# Redesigning a minibinder for an Acidilobus YjbQ family protein

The target was a YjbQ family protein from Acidilobus.

Target sequence: MKFINETLDVRTRDRFDVIDVTDRVREFLYRNNVTNGLLMISVPHTTAAVTINEAETGLMDDILTAVKRLFEPGGPWKHNLIDNNAHAHIAASFIGNSRCLAVINGSPKLGRWQRVLLVEMDGPRTRHLELTFIGE

Starting binder: GPSLAELLQFAQENNPQALADAAYILYLQKQAEQIGQRFFNALFRRLRRGEEASEEDDRLFRAALGYFAQAEREMQALEQYLDENDPEYRRYFH

Backbone model:
Amino acid sequence: MKFINETLDVRTRDRFDVIDVTDRVREFLYRNNVTNGLLMISVPHTTAAVTINEAETGLMDDILTAVKRLFEPGGPWKHNLIDNNAHAHIAASFIGNSRCLAVINGSPKLGRWQRVLLVEMDGPRTRHLELTFIGE
Amino acid sequence: GPSLAELLQFAQENNPQALADAAYILYLQKQAEQIGQRFFNALFRRLRRGEEASEEDDRLFRAALGYFAQAEREMQALEQYLDENDPEYRRYFH
Repeated sequence: MKFINETLDVRTRDRFDVIDVTDRVREFLYRNNVTNGLLMISVPHTTAAVTINEAETGLMDDILTAVKRLFEPGGPWKHNLIDNNAHAHIAASFIGNSRCLAVINGSPKLGRWQRVLLVEMDGPRTRHLELTFIGE
Repeated sequence: GPSLAELLQFAQENNPQALADAAYILYLQKQAEQIGQRFFNALFRRLRRGEEASEEDDRLFRAALGYFAQAEREMQALEQYLDENDPEYRRYFH
């Protein structure tokens, strides 16, 4: 039984950004010679999120468009009296900041079109991607 | 093979009998993820207190793996059934 935890740095480029981190996850599993178990993928930040979806350029833009429409950056949010990022805090709460996946034969169990996406909503920043594996 | 989202859309439009099977697979995947997150949260809380993993942690771990495995089996079975028995599935995805 292995317990492996690493923190990876992901640089985001804009206030709103979507980064496909799937290959970073696969490399982590490969480097650690894992086979079967559970993987937790987490961004320990209140203003960024993690989701699993297709990494098609239009859909990635649509995710950001949806975030901006549902959680308007300039909206009448009380937190904006302190920091101009209430939209990011709220959206991250709805999208979520962690995902749990099965690992099978050294690979994260993802459907053909599924990718692990980091959603930046208050960048550009260096974000931490925490990867935790438990299994064989 | 198609994604579960593609199968749900196909089933809704073309094979209502298969829709229940696809929805069940979605349920299994959501249960697996939820239980896996409970496992990690419980384990991390215990470790922060300086404690070791418990039998409850082991049960959550195995349950999450079980739901993931069942979801995979049901997905493969549904894909095989549709490929063999549904001409619209074959035309839509082949």

All structures and outcomes here were computed, and none has been tested by experiment.

## G1Q, F40I, L65R and F68M

The first candidate combined G1Q, F40I, L65R and F68M in the binder and was predicted to weaken binding. Neither it nor the starting design could be placed reliably on the target, so contacts offered no explanation.

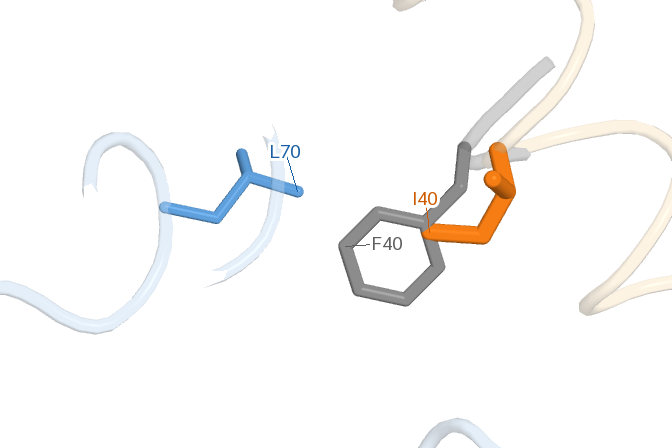
F40I near target L70, with the old binder laid onto the new pose, the old side chain in gray, the new in orange and the target residue in blue. Only one of the repeated predictions is pictured each time, with dashes for its possible hydrogen bonds; the text goes by what most predictions agree on, which may be fewer bonds.

## S3D

S3D was predicted to strengthen binding and became the best design so far. The binder now had a credible position, with its loop residue D3 against target G111. Aspartate's negative charge may have suited the neighboring target R112, although no salt bridge appeared between them.

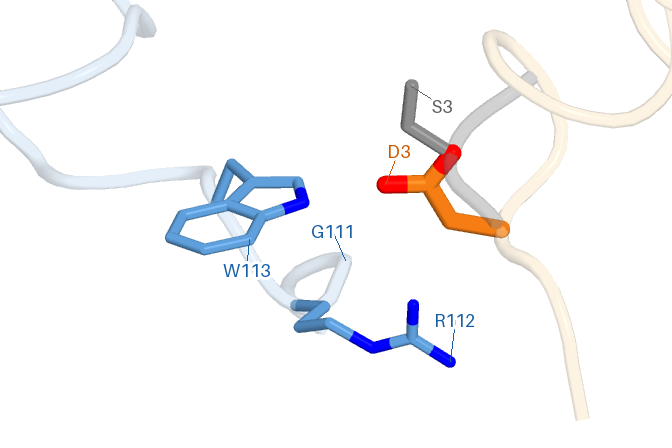
S3D beside target G111, R112 and W113.

## G1S, F44L, A53R and E72Q

Together, G1S, F44L, A53R and E72Q greatly weakened predicted binding. Previously, the binder's G1 backbone had hydrogen-bonded to target R112, F44 had touched target T132, and E72 had formed a salt bridge with target K109, while A53 had no consistent partner. The candidate's placement was uncertain. Losing the E72 charge was a plausible cause, but was not tested alone.

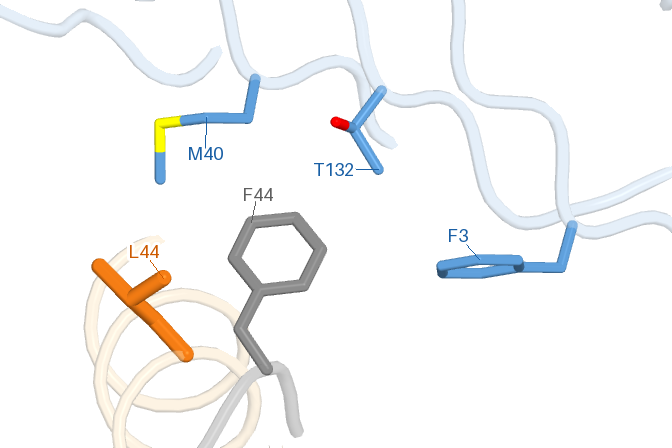
F44L with target F3, M40 and T132.

## L47R

Modelled binding strengthened with L47R, which was kept. Leucine, on the binder's second helix, had only grazed target F3, whereas arginine rested against it, perhaps thanks to its longer reach. Binder L43 also gained contact with target F3 and I134, and binder E33 formed a hydrogen bond to the backbone of target C100.

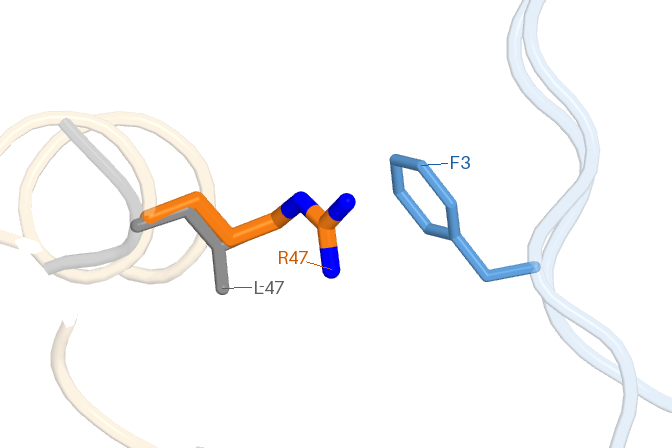
L47R next to target F3.

## Q37L and L65F

The pair Q37L and L65F was predicted to strengthen binding and joined the best design so far. Binder position 37 traded a hydrogen bond to the backbone of target S98 for contact with target M40, S98, R99 and C100, suggesting that these strands suited a nonpolar side chain. On the third helix, F65 met target G37 and L38, as leucine had. Binder F44 and F68 also gained contact with target F3 and C100, respectively. Neither replacement could be credited alone.

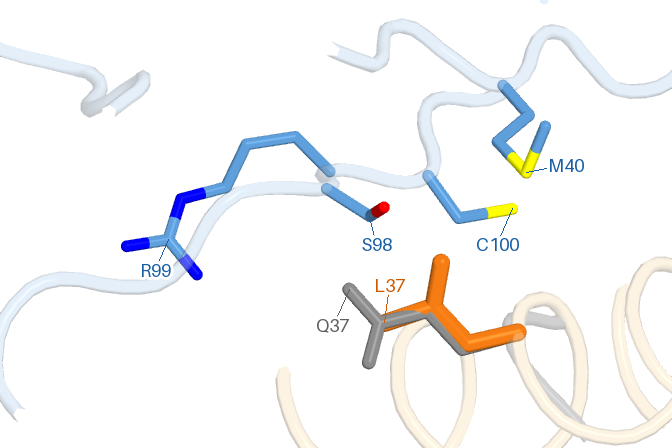
Q37L among target M40, S98, R99 and C100.

## F68H

F68H sharply weakened predicted binding. The phenylalanine, on the binder's third helix, had covered target L38, C100, L101 and A102, and histidine retained only A102. Its smaller, more polar ring was probably a poor match for this hydrophobic patch.

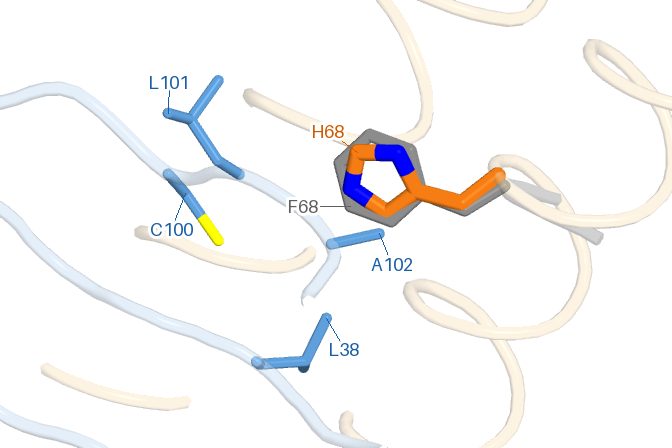
F68H with target L38, C100, L101 and A102.

## D3E, E33R, L43I and R47I

A candidate carrying D3E, E33R, L43I and R47I was predicted to bind far more weakly. The old residues had touched target G111, R99, C100, F3 and I134, and the new binder found no dependable position. E33R put a positive charge where glutamate had adjoined target R99, so repulsion may have contributed.

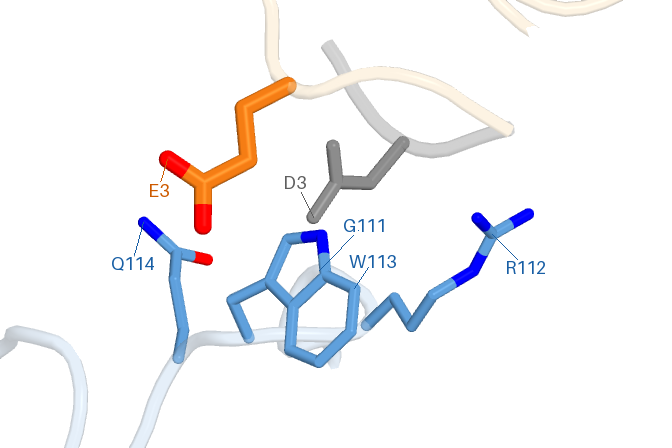
D3E near target G111, R112, W113 and Q114.

## R47K

R47K left predicted binding essentially unchanged, so arginine stayed. Lysine also lay against target F3, suggesting that either long, positively charged side chain could serve here.

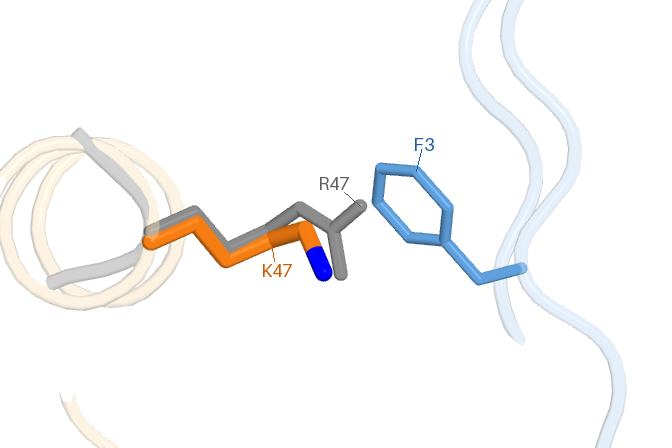
R47K beside target F3.

## F39K

With F39K, computed binding weakened. On the binder's second helix, phenylalanine had leaned on target I134, which lysine only brushed, probably giving up useful hydrophobic contact. Elsewhere, binder F61 gained target G37 and G135, while binder E6 lost its packing against target W113.

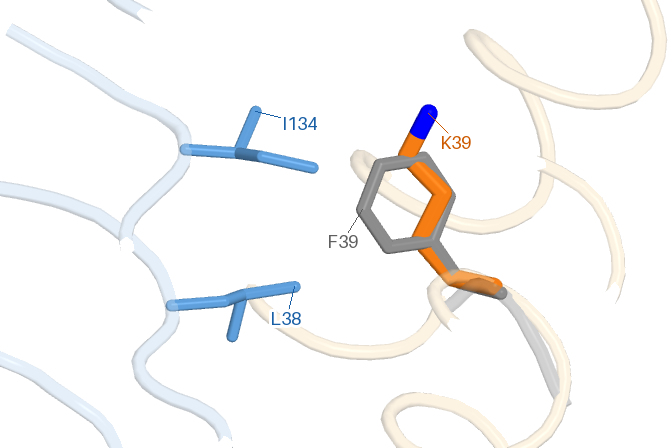
F39K with target L38 and I134.

## G36V

G36V was predicted to weaken binding severely. This second-helix glycine had lightly touched target C100, and with valine the binder had no reliable placement. Glycine's lack of a side chain may have allowed a close approach that branched valine blocked.

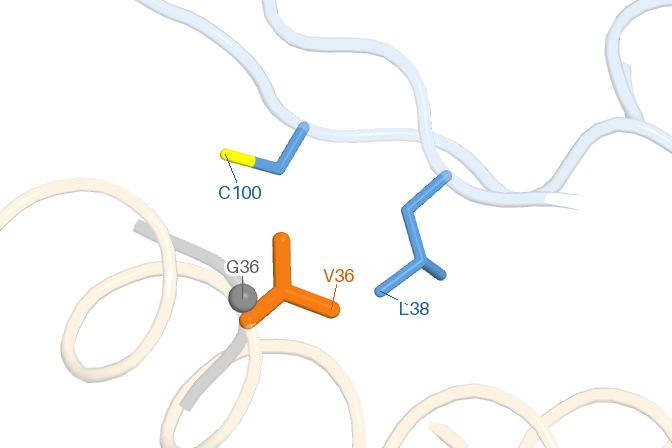
G36V near target L38 and C100.

## F39P

Predicted binding fell steeply with F39P. The ring that had met target I134 was gone, and the binder's position became uncertain. Proline lacks the backbone hydrogen that a helix uses for bonding, so helix distortion could explain why it fared worse than lysine.

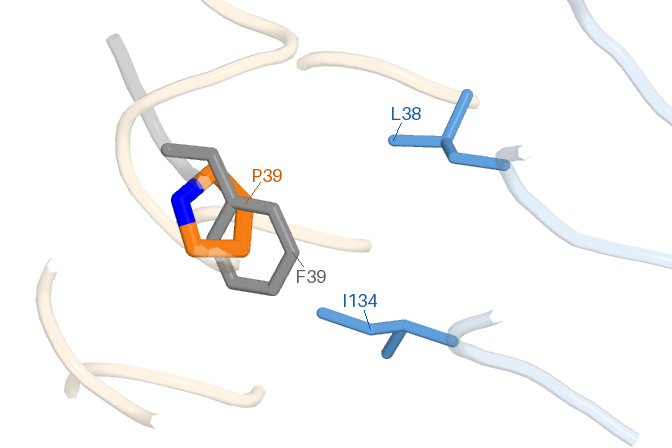
F39P beside target L38 and I134.

## F40L and F65K

Combining F40L and F65K greatly weakened modelled binding. Binder F40 had spanned target L38, L39, M40, C100, T132 and I134, while F65 had covered target G37 and L38. No convincing arrangement remained, possibly because both rings had been burying hydrophobic surface.

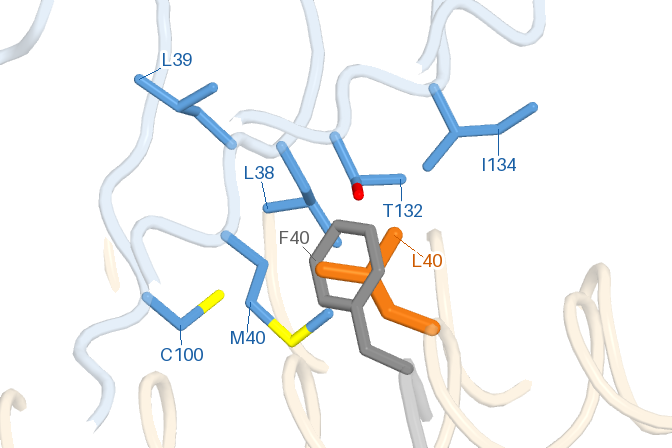
F40L among target L38, L39, M40, C100, T132 and I134.

## F39L, F40L, F44G and F65N

The replacements F39L, F40L, F44G and F65N were predicted to weaken binding substantially. Binder L39 lost target I134 and only skimmed target L38, while L40 kept just target L38, M40 and I134. Binder G44 scarcely reached target F3, and N65 lost target G37. New contacts from binder N41 and F61 apparently could not offset the removal of so much aromatic surface.

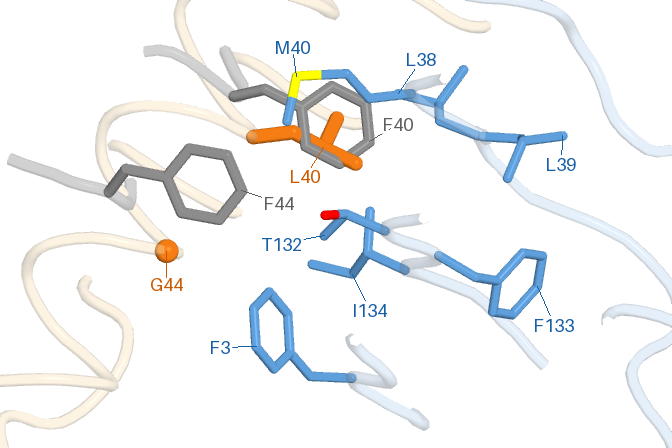
F40L and F44G with target residues including F3, L38, M40, T132 and I134.

## D3S, E6R, E33R and F40Y

Much weaker binding was predicted for D3S, E6R, E33R and F40Y together. The binder could no longer be positioned with confidence. Its E6 had formed a salt bridge with target R112 and a hydrogen bond with target W113, and its E33 had adjoined target R99. Reversing both charges may have caused repulsion, though changing the contacts of binder D3 and F40 could also have mattered.

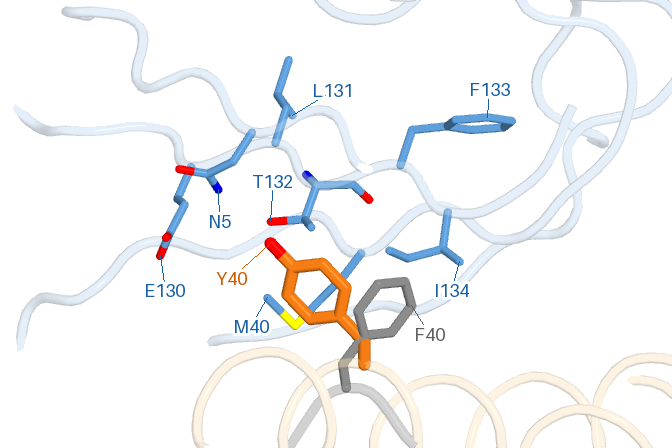
F40Y, with the variant laid onto the earlier design's pose, near target residues including M40, T132 and I134.

## G1S, Q34R, F44L and Y67H

G1S, Q34R, F44L and Y67H jointly strengthened predicted binding, and all entered the best design so far. The contacts did not explain the gain. Binder position 1 still grazed target R112, positions 34 and 67 had no lasting partners, and L44 kept target F3 while losing M40 and T132. Since G1S and F44L were tolerated here, their earlier setback may have come from the accompanying A53R or E72Q, although the rest of the binder had also changed.

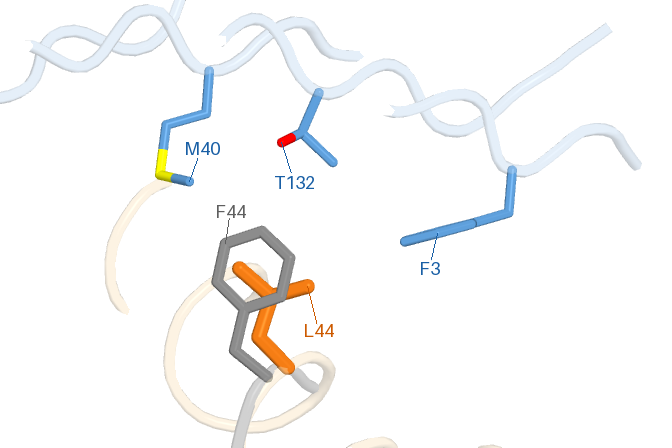
F44L beside target F3, M40 and T132.

## F40V

On its own, F40V was predicted to weaken binding. Valine kept target M40, T132 and I134 but lost L38, L39 and C100, probably because it was too short to bridge the strands. Binder F61 and F65 picked up contacts nearby without making up the difference.

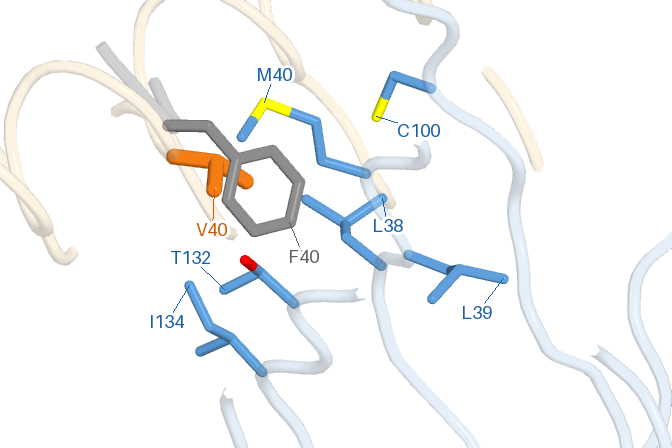
F40V with target L38, L39, M40, C100, T132 and I134.

## F39V and F40Y

Pairing F39V with F40Y caused a large drop in predicted binding. Binder V39 made no persistent contact, Y40 lost target L38, L39 and C100, and binder E33 and L37 both lost target R99. Tyrosine's hydroxyl may have been hard to accommodate in this mostly nonpolar site, but its effect could not be separated from that of F39V.

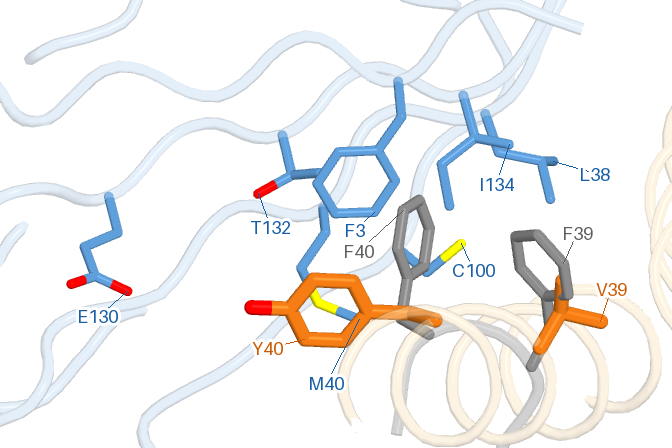
F40Y and F39V near target residues including L38, M40, C100, T132 and I134.

## D3Y, L44M, R47L and F65Q

The candidate with D3Y, L44M, R47L and F65Q was expected to bind much more weakly. Binder M44 and L47 still met target F3, but Y3 lost target G111 and Q65 lost target G37. Binder L43 and F68 also lost target I134 and C100, respectively. Undoing the earlier gains at positions 3 and 47 may have added to the cost of a polar residue at 65.

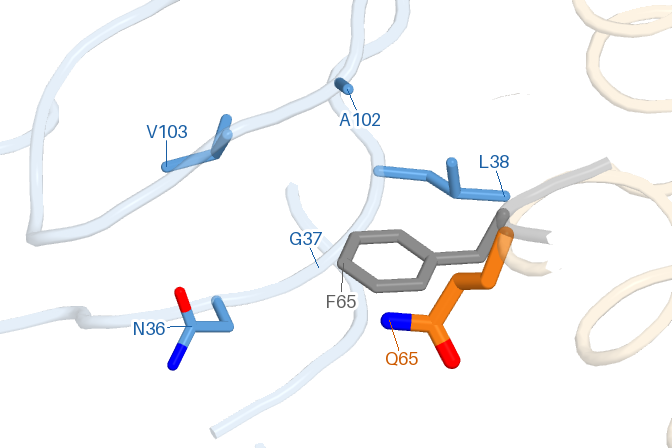
F65Q with target N36, G37, L38, A102 and V103.

## D3S, A32G, L37R and F65Y

D3S, A32G, L37R and F65Y together weakened computed binding considerably. Binder R37 kept target C100 but lost M40 and S98, and brought its positive charge close to target R99, a likely penalty. Binder S3 lost target G111, while Y65 kept its neighbors and added target N36. Binder position 32 made no consistent contact, though glycine could have loosened its helix.

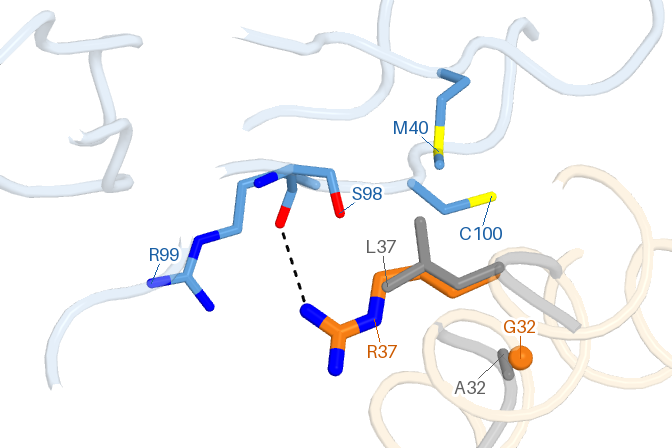
L37R and A32G near target M40, S98, R99 and C100.

## The final design

The best design overall carried G1S, S3D, Q34R, Q37L, F44L, L47R, L65F and Y67H. It was predicted to bind far more strongly than the starting design, with a confidently modelled interface.

Final binder: SPDLAELLQFAQENNPQALADAAYILYLQKQAERIGLRFFNALLRRRRRGEEASEEDDRLFRAAFGHFAQAEREMQALEQYLDENDPEYRRYFH

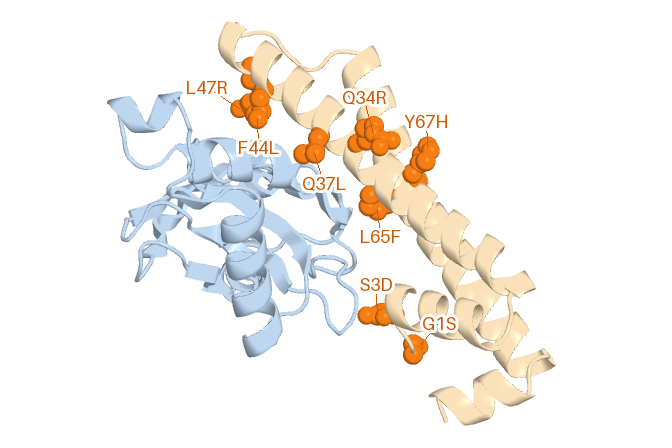
The final complex, with the target in pale blue, the binder in pale orange and side chains that differ from the start as orange spheres.

## What this target wants from a binder

The predictions favored a hydrophobic face, formed by the binder's second and third helices, lying across the target's strands. Single replacements supported phenylalanine at binder position 39 against target I134, at 40 across target L38, M40, C100 and I134, and at 68 against target L38 and C100 to A102. Binder L37, F61, A64 and F65 extended that face, and glycine was preferred to valine at 36. Target F3 was covered by binder L43, L44 and a long arginine or lysine at 47.

Around this face, the favored designs had acidic residues: binder D3 by target G111, E6 paired with target R112, E33 beside target R99, and E72 paired with target K109. Of these, only D3 was supported by a single replacement.

The predictions argued against smaller or more polar substitutes for binder F39, F40 and F68, added bulk at 36, and proline at 39. More tentatively, they also disfavored positive charges facing target R99 or R112.